# Substitutions in a nanobody against a DUF2513 protein

The target was the DUF2513 domain-containing protein from Orrella dioscoreae: MQREFDLVVTILGGLRDAPAAWLSTAEVVAAVQHPGADAISEERVLHHLHIMEDAGLVTRMDAVVDTRWRLTWTGYDTLDGDEDDDADV

The starting nanobody, numbered sequentially along its chain, was: QVQLVESGGGLVQAGGSLRLSCAASGSTDGVLKMGWYRQAPGKQRELVATIFVTGSLNYADSVKGRFTISRDNAKNTVYLQMNSLKPEDTAVYYCRHVYFEDHRVTTYWGQGTQVTVSS

A model of the two together, with the target as the first chain:
Amino acid sequence: MQREFDLVVTILGGLRDAPAAWLSTAEVVAAVQHPGADAISEERVLHHLHIMEDAGLVTRMDAVVDTRWRLTWTGYDTLDGDEDDDADV
Amino acid sequence: QVQLVESGGGLVQAGGSLRLSCAASGSTDGVLKMGWYRQAPGKQRELVATIFVTGSLNYADSVKGRFTISRDNAKNTVYLQMNSLKPEDTAVYYCRHVYFEDHRVTTYWGQGTQVTVSS
């Protein structure tokens, strides 16, 4: 599970730091590659994007030409935010 | 399932120091962030400090410069070093971990540890 988790963190960071609000799947794949590391396949990235969508961390827009991805508020919050619905006591 | 156990609380004089620890048991893969909250009698629970999976840190303004959050890199254990303690720091301190597991984001809370700062 550690290798899967490392990829989740990398995708979160890639979407947060991107200059555009929405990235295509191909742009996400490009954003997660690192010099000197093994290439990460599109199939593996897409699998994790779907898992992250299930968890509410990302959302997608299926446009005519491609699928695009962005972080949800929860996705941003996991990297930088402190607010949590459970803390509103 | 993860269980959180806090330790290190107690009674201390103003100006003193305490170090809180929070250890996670069970599966510890996939921690997104860990932190400390506190609740004084009659007040709402408030954020004290958070350490994120990225290594970023966040502190409440009231504790900046006095408290330090840190983690054990080999374990999902989070610490809070509390220096220059004041009576207004008196509260129950709660540990919080947030995990990505089983295709979900899951939050765990500890039971709390009492910190009492006497004047």
């Amino acid at each position: 599970m550690q290798r899967e988790f490392d990829l989740v963190v990398t995708i979160l960071g890639g979407l947060r730091d991107a200059p555009a609000a929405w990235l295509s799947t191909a742009e996400v794949v490009a954003a997660v590659q690192h010099p000197g590391a093994d290439a990460i396949s599109e199939e593996r990235v897409l699998h994790h994007l779907h898992i992250m969508e299930d968890a509410g961390l990302v959302t997608r827009m299926d446009a005519v030409v491609d699928t695009r991805w962005r972080l949800t508020w929860t996705g941003y919050d996991t990297l930088d935010g402190d607010e949590d619905d459970d803390a509103d006591v | 399932q993860v269980q959180l156990v806090e330790s290190g609380g107690g009674l201390v004089q103003a100006g003193g120091s305490l170090r809180l620890s929070c250890a996670a048991s069970g599966s510890t893969d996939g921690v997104l962030k860990m932190g400390w909250y506190r609740q004084a009698p009659g007040k709402q629970r408030e954020l004290v400090a958070t350490i994120f999976v990225t290594g970023s840190l966040n502190y409440a303004d009231s504790v900046k410069g006095r408290f330090t959050i840190s983690r054990d890199n080999a374990k999902n254990t989070v610490y809070l070093q509390m220096n220059s303690l004041k009576p207004e720091d008196t509260a129950v301190y709660y540990c919080r971990h947030v995990y990505f597991e089983d295709h979900r984001v899951t939050t765990y809370w500890g039971q709390g540890t009492q910190v009492t700062v006497s004047s």

All structures and outcomes here were computed rather than measured, so they are plausible predictions that remain untested.

Trial 1. The first substitution was T54->R, in the binder's CDR2. The starting design had no reliable pose, so the threonine's contacts were unknown. The variant scored above the start and became the working design. Its arginine lay against target V9 and L79 and formed a salt bridge with D17, suggesting that a long stem with a positive tip helped anchor the loop.

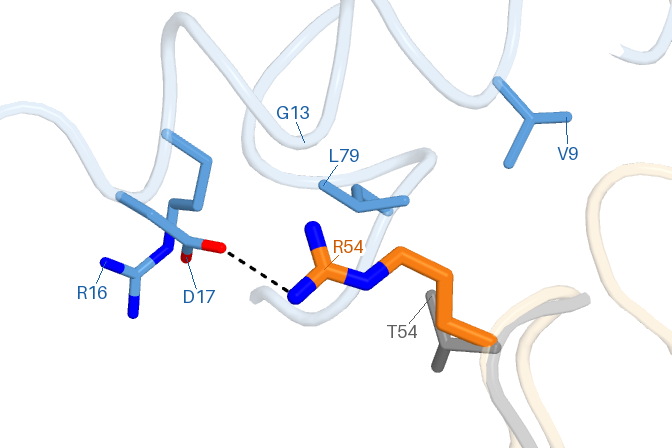
T54->R near target V9, D17 and L79, with the old side chain gray, the new one orange and target residues blue. Only one of the repeated predictions is pictured each time, with dashes for its possible hydrogen bonds; the text counts only contacts that most of the models share.

Trial 2. G30->R/S56->E changed a CDR1 glycine that grazed target F5 and a CDR2 serine that grazed target L79 and D80. The pair scored far below the working design and was dropped. No dependable pose remained. Glutamate may have been repelled by target D80, or the loop may have needed glycine's flexibility, but the effects were not separated.

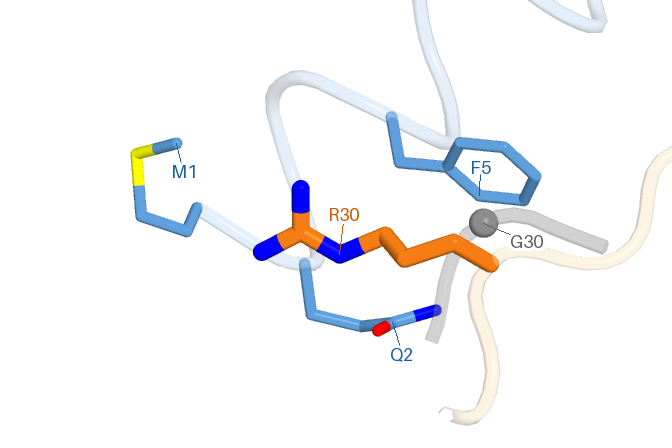
G30->R beside target M1, Q2 and F5.

Trial 3. Next came V31->P/F100->W. Binder V31, in CDR1, only brushed target F5, whereas F100, in CDR3, rested on a hydrophobic patch of target F5, V8, I51, A55 and L57. This variant scored far below the working design and could not be placed with confidence. Proline might have distorted CDR1, though neither substitution was tested alone.

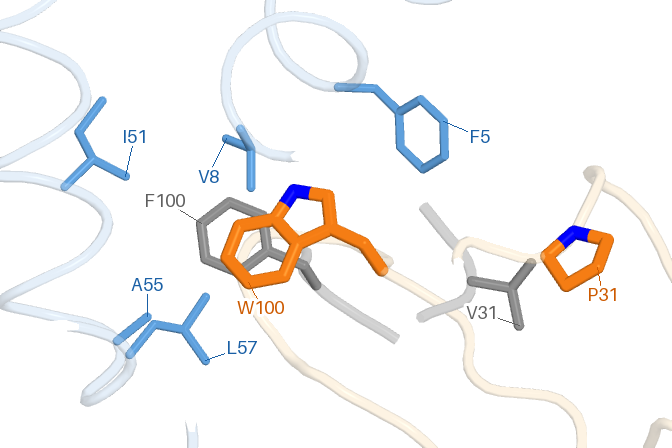
V31->P/F100->W with target F5, V8, I51, A55 and L57.

Trial 4. L32->F enlarged a CDR1 residue that sat against target F5 and T78. The result scored far below the working design, so leucine stayed. The pose was uncertain, and one possibility was that the rigid ring did not fit the interface as it was then arranged.

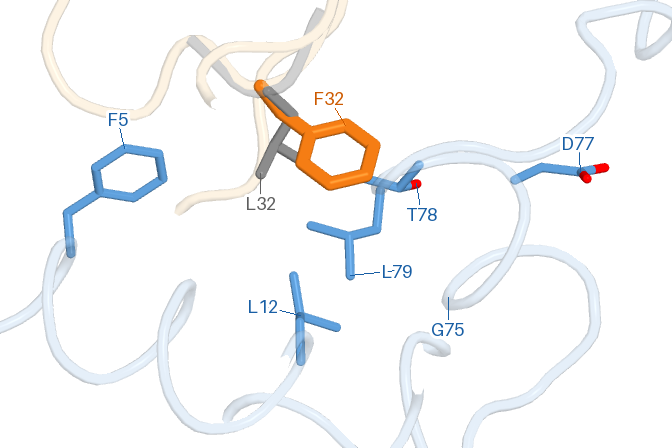
L32->F laid onto the earlier design's pose, near target F5, L12 and T78.

Trial 5. N58->R/F100->Y altered a CDR2 asparagine in light contact with target G81, D82 and E83, along with the CDR3 ring on the hydrophobic patch. It scored above the working design, and both substitutions were kept. Binder Y100 retained target F5, V8, A55 and L57 but lost I51, while R58 found no consistent partner. These contacts did not explain the gain, although extra positive charge may have suited the acidic target.

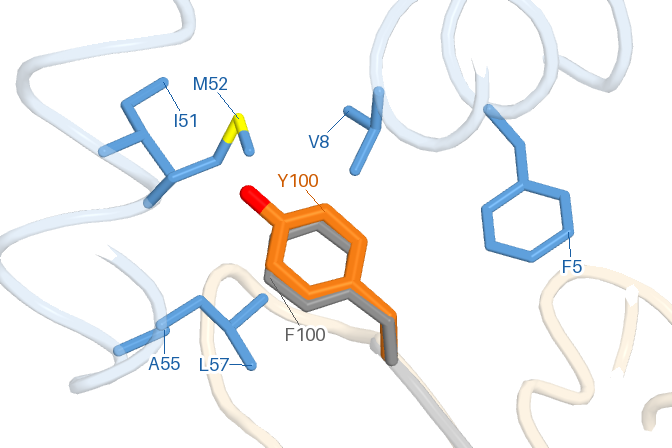
F100->Y among target F5, V8, I51, A55 and L57.

Trial 6. L32->F/K33->Q changed neighbours in CDR1. The leucine touched target F5 and T78; the lysine lay on T78 and held target D77 through a salt bridge and a hydrogen bond to its backbone. Scoring far below the working design, the pair was discarded. With no trustworthy pose, the cause could have been the larger ring, the lost charge or both.

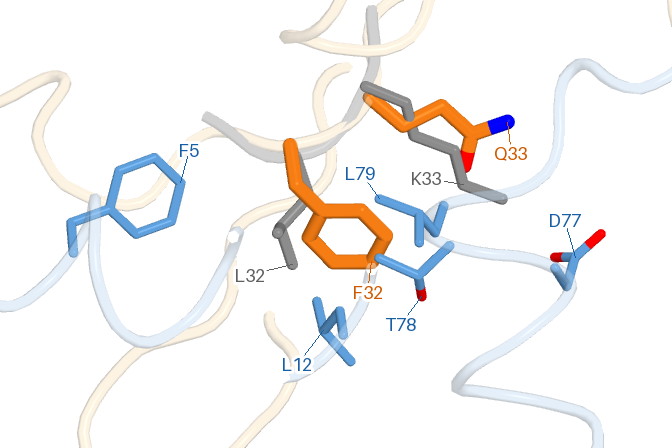
L32->F/K33->Q laid onto the earlier design's pose, near target F5, D77 and T78.

Trial 7. L32->F was tried alone, now in a binder carrying R58 and Y100, where the leucine still met target F5 and T78. It scored far below the working design and gave no reliable pose. Phenylalanine was thus enough to cause a large drop in this background, even with binder K33 intact.

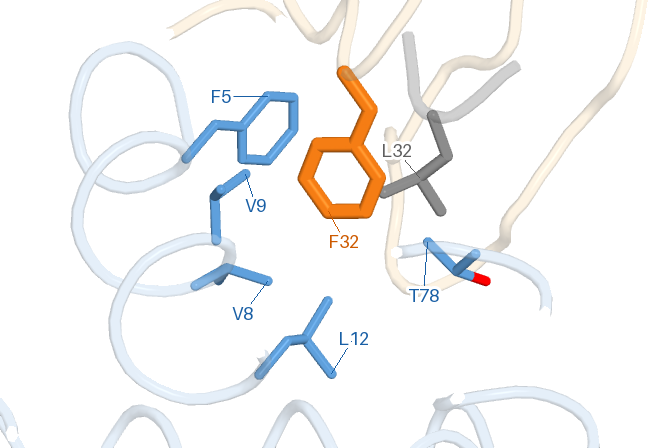
L32->F with target F5, V8, V9, L12 and T78.

Trial 8. L32->F/S56->R replaced that same leucine on target F5 and T78, together with the CDR2 serine at the edge of target L79 and D80. The combination scored far below the working design, which stood unchanged. Its placement was unresolved, and the added positive charge evidently could not make up for the ring at position 32.

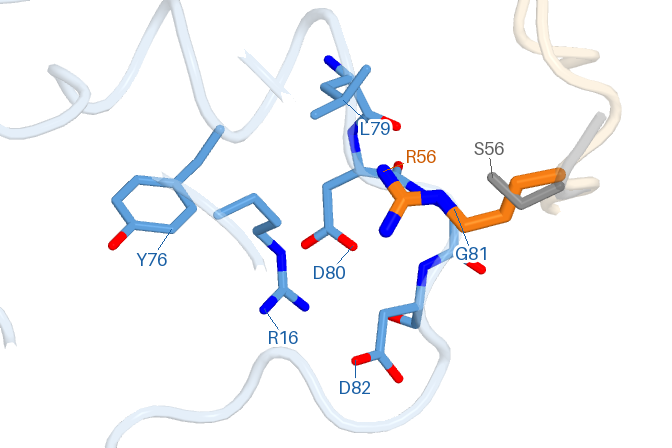
S56->R laid onto the earlier design's pose, near target R16, L79, D80 and D82.

Trial 9. In S56->R/Y100->W, the outgoing serine skimmed target L79 and D80, and the tyrosine covered target F5, V8, A55 and L57. This pair scored above the working design and was carried forward. Binder W100 kept the tyrosine's partners and added target I51 and M52. Binder R56 leaned on target D80, though near the like charge of R16, and binder R54 lost contact with target V9. Wider coverage of the hydrophobic patch may have helped, but the credit could not be divided.

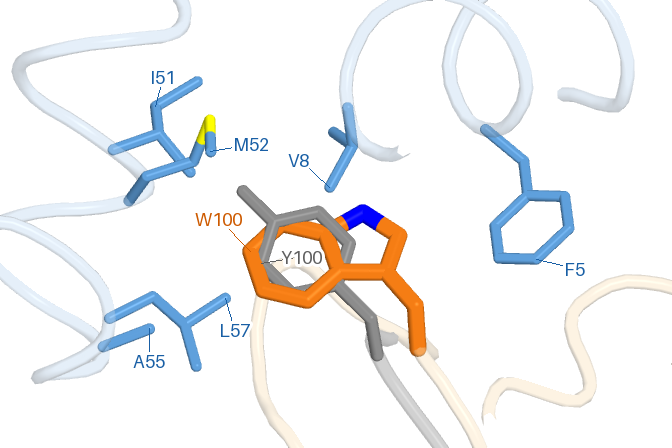
Y100->W against target F5, V8, I51, M52, A55 and L57.

Trial 10. L32->K/F52->L exchanged the CDR1 leucine on target F5 and T78 and a CDR2 ring lying along target L79, D80 and G81. The variant scored far below the working design, with no convincing pose. Burying a charge beside target F5 could have been costly, as could shrinking the ring to leucine.

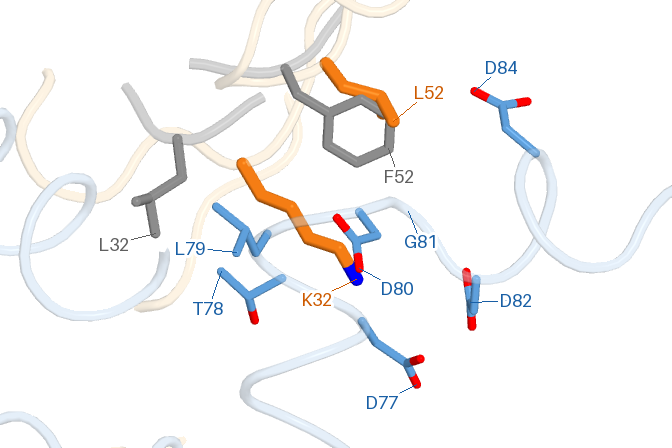
L32->K/F52->L with target D77, T78, L79, D80 and G81.

Trial 11. R54->K swapped one positive side chain for another in CDR2, where the arginine bridged to target D17 and D80 and touched L79. Lysine scored below the working design and was not kept. It contacted target V9 and L79 but made neither salt bridge and sat near the positive R16. A bridge between binder R58 and target D86 also disappeared. Charge alone seemed insufficient, probably because arginine's broad tip reached acids that lysine missed.

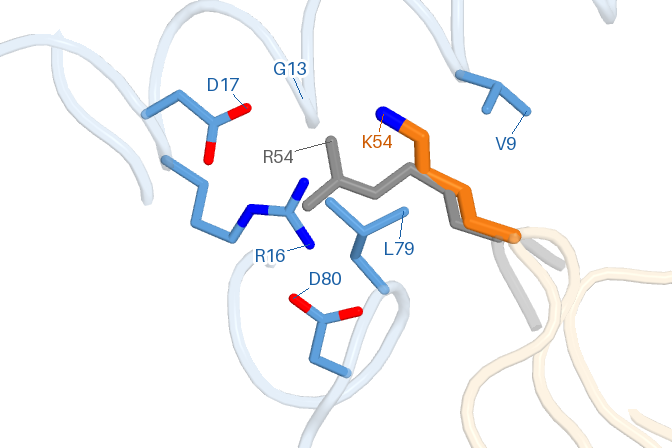
R54->K near target V9, R16, D17, L79 and D80.

Trial 12. L32->F was made in the binder carrying R56 and W100, with the leucine again on target F5 and T78. It scored above the working design and replaced it. The ring kept both contacts and extended to target V8 and L12. Binder R54 regained target V9, while binder R58 lost its bridge to D86 and binder W100 lost M52. This variant differed from that of trial 8 only in having tryptophan rather than tyrosine at position 100. Tryptophan perhaps seated the binder so that F32 could fill the hydrophobic space.

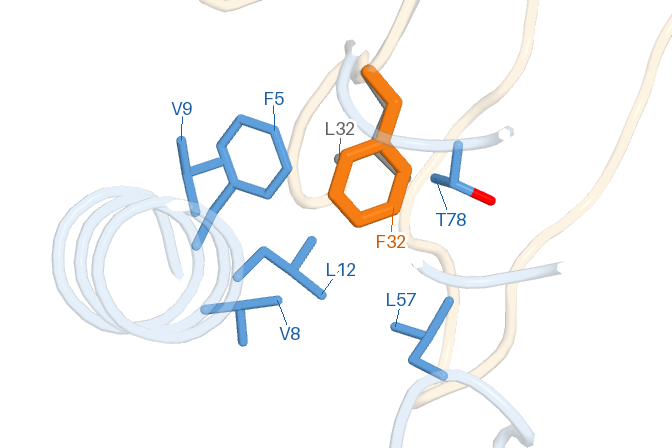
L32->F among target F5, V8, L12 and T78.

Trial 13. W100->F restored the original CDR3 residue in place of a tryptophan spanning target F5, V8, I51, A55 and L57. The reversion scored below the working design, so tryptophan remained. Phenylalanine held F5, V8 and L57 but missed I51 and A55, suggesting that in this background the smaller ring could no longer span the patch.

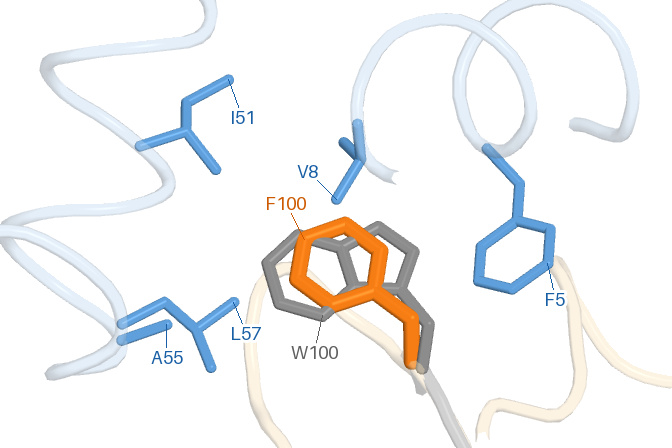
W100->F with target F5, V8, I51, A55 and L57.

Trial 14. R54->S/R58->Y/V105->S involved two loops. In CDR2, R54 touched target V9 and L79 and bridged to D17 and D80, close to R16, while binder R58 lay on target D82 and E83 and bridged to D82. In CDR3, V105 touched target L57. The variant scored far below the working design and had no settled pose. Losing R54 was a plausible cause given trials 1 and 11, but the other substitutions also removed charge or hydrophobic surface.

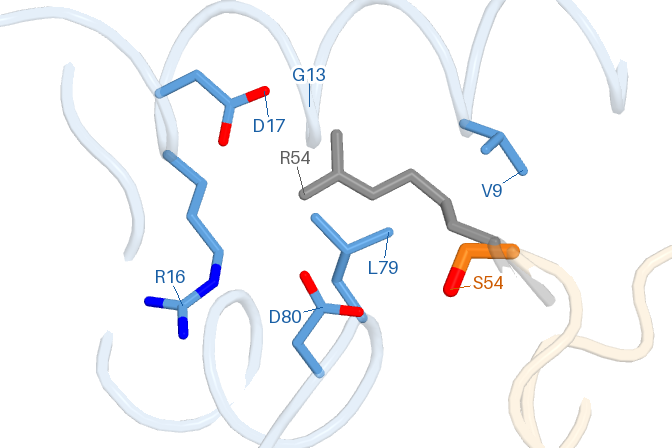
R54->S laid onto the earlier design's pose, near target V9, D17, L79 and D80.

Trial 15. F32->H changed the CDR1 ring nestled among target F5, V8, L12 and T78. Histidine scored far below the working design and was rejected. No reliable pose emerged; its smaller, more polar ring probably suited these largely hydrophobic surroundings poorly.

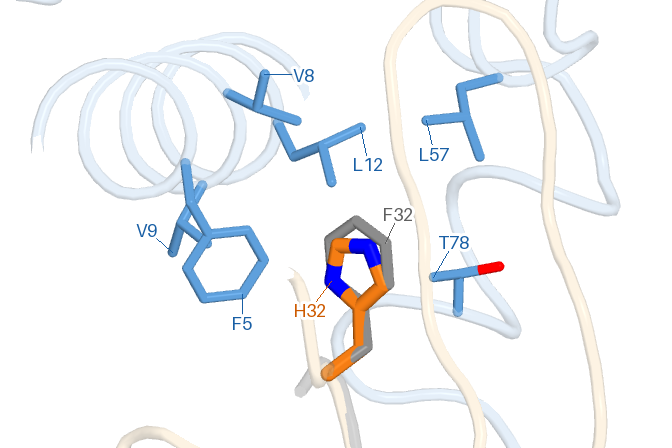
F32->H among target F5, V8, L12 and T78.

Trial 16. K33->Q/R56->K/Y99->V touched all three loops. Binder K33 had a salt bridge to target D77 and a hydrogen bond to its backbone. Binder R56, near target R16, bonded to the backbone of D80 and bridged to D82, while Y99 in CDR3 had no lasting contact. The variant scored above the working design, and all three substitutions were kept. Binder Q33 hydrogen-bonded to the backbones of target D77 and T78. Binder K56 kept the D80 backbone bond, lay against D80 and D85, and bridged to D85; binder V99 had no regular partner. The added backbone bond and relief from target R16 may have helped, though no substitution was isolated.

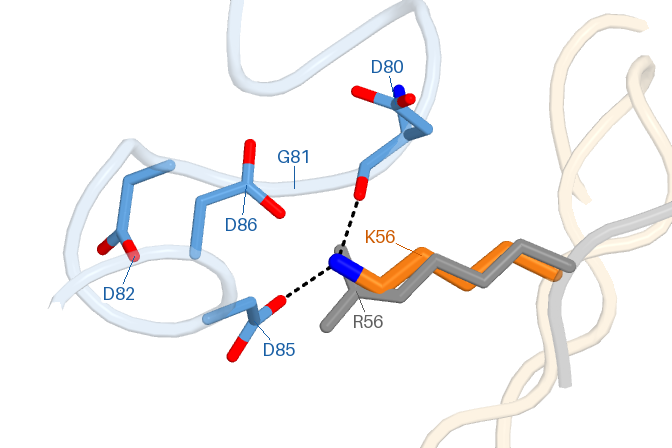
R56->K beside target D80, D82, D85 and D86.

The design from trial 16 was the best overall. It scored far above the start and had a confidently predicted interface, carrying L32->F/K33->Q/T54->R/S56->K/N58->R/Y99->V/F100->W.

Its sequence was: QVQLVESGGGLVQAGGSLRLSCAASGSTDGVFQMGWYRQAPGKQRELVATIFVRGKLRYADSVKGRFTISRDNAKNTVYLQMNSLKPEDTAVYYCRHVVWEDHRVTTYWGQGTQVTVSS

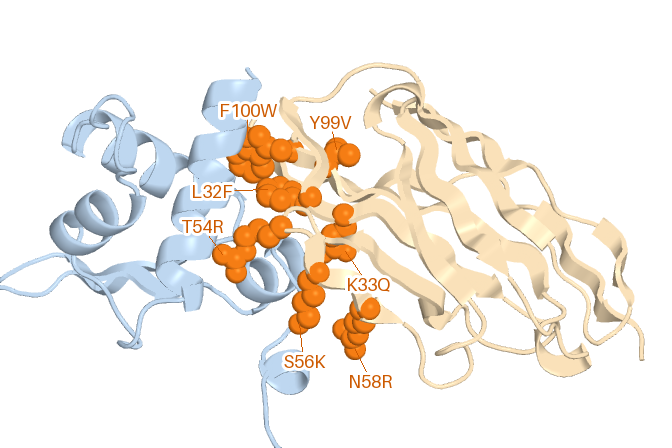
The whole final complex, with the target pale blue, the binder pale orange and side chains that differ from the start as orange spheres.

The predictions favored a binder that covered the target's hydrophobic patch with large aromatic side chains. Binder W100 spanned target F5, V8, I51, A55 and L57, and binder F32 met F5, V8, L12 and T78. Around them, binder V53 touched target F5 and V9, H103 touched I51, V105 touched L57, and F52 lay along L79 to G81, although none of these supporting positions was varied alone.

Beside that patch, the predictions favored long polar or positive side chains. The clearest preference was arginine at binder position 54, reaching target D17 and D80. Lysine at 56 and glutamine at 33 engaged the target's acidic stretch and its backbone, but were supported only as part of a group. Binder R58 and V99 had no steady contacts in the final interface.

The choices to avoid, by these predictions, were lysine at binder position 54, histidine at 32, and phenylalanine at 32 without tryptophan at 100. Arginine at 30, proline at 31, lysine at 32, leucine at 52, glutamate at 56, tyrosine at 58 and serine at 54 or 105 appeared only in poorly scoring combinations, so the case against each was weaker. Above all, the predictions favored keeping R54 and choosing the rings at 32 and 100 as a pair.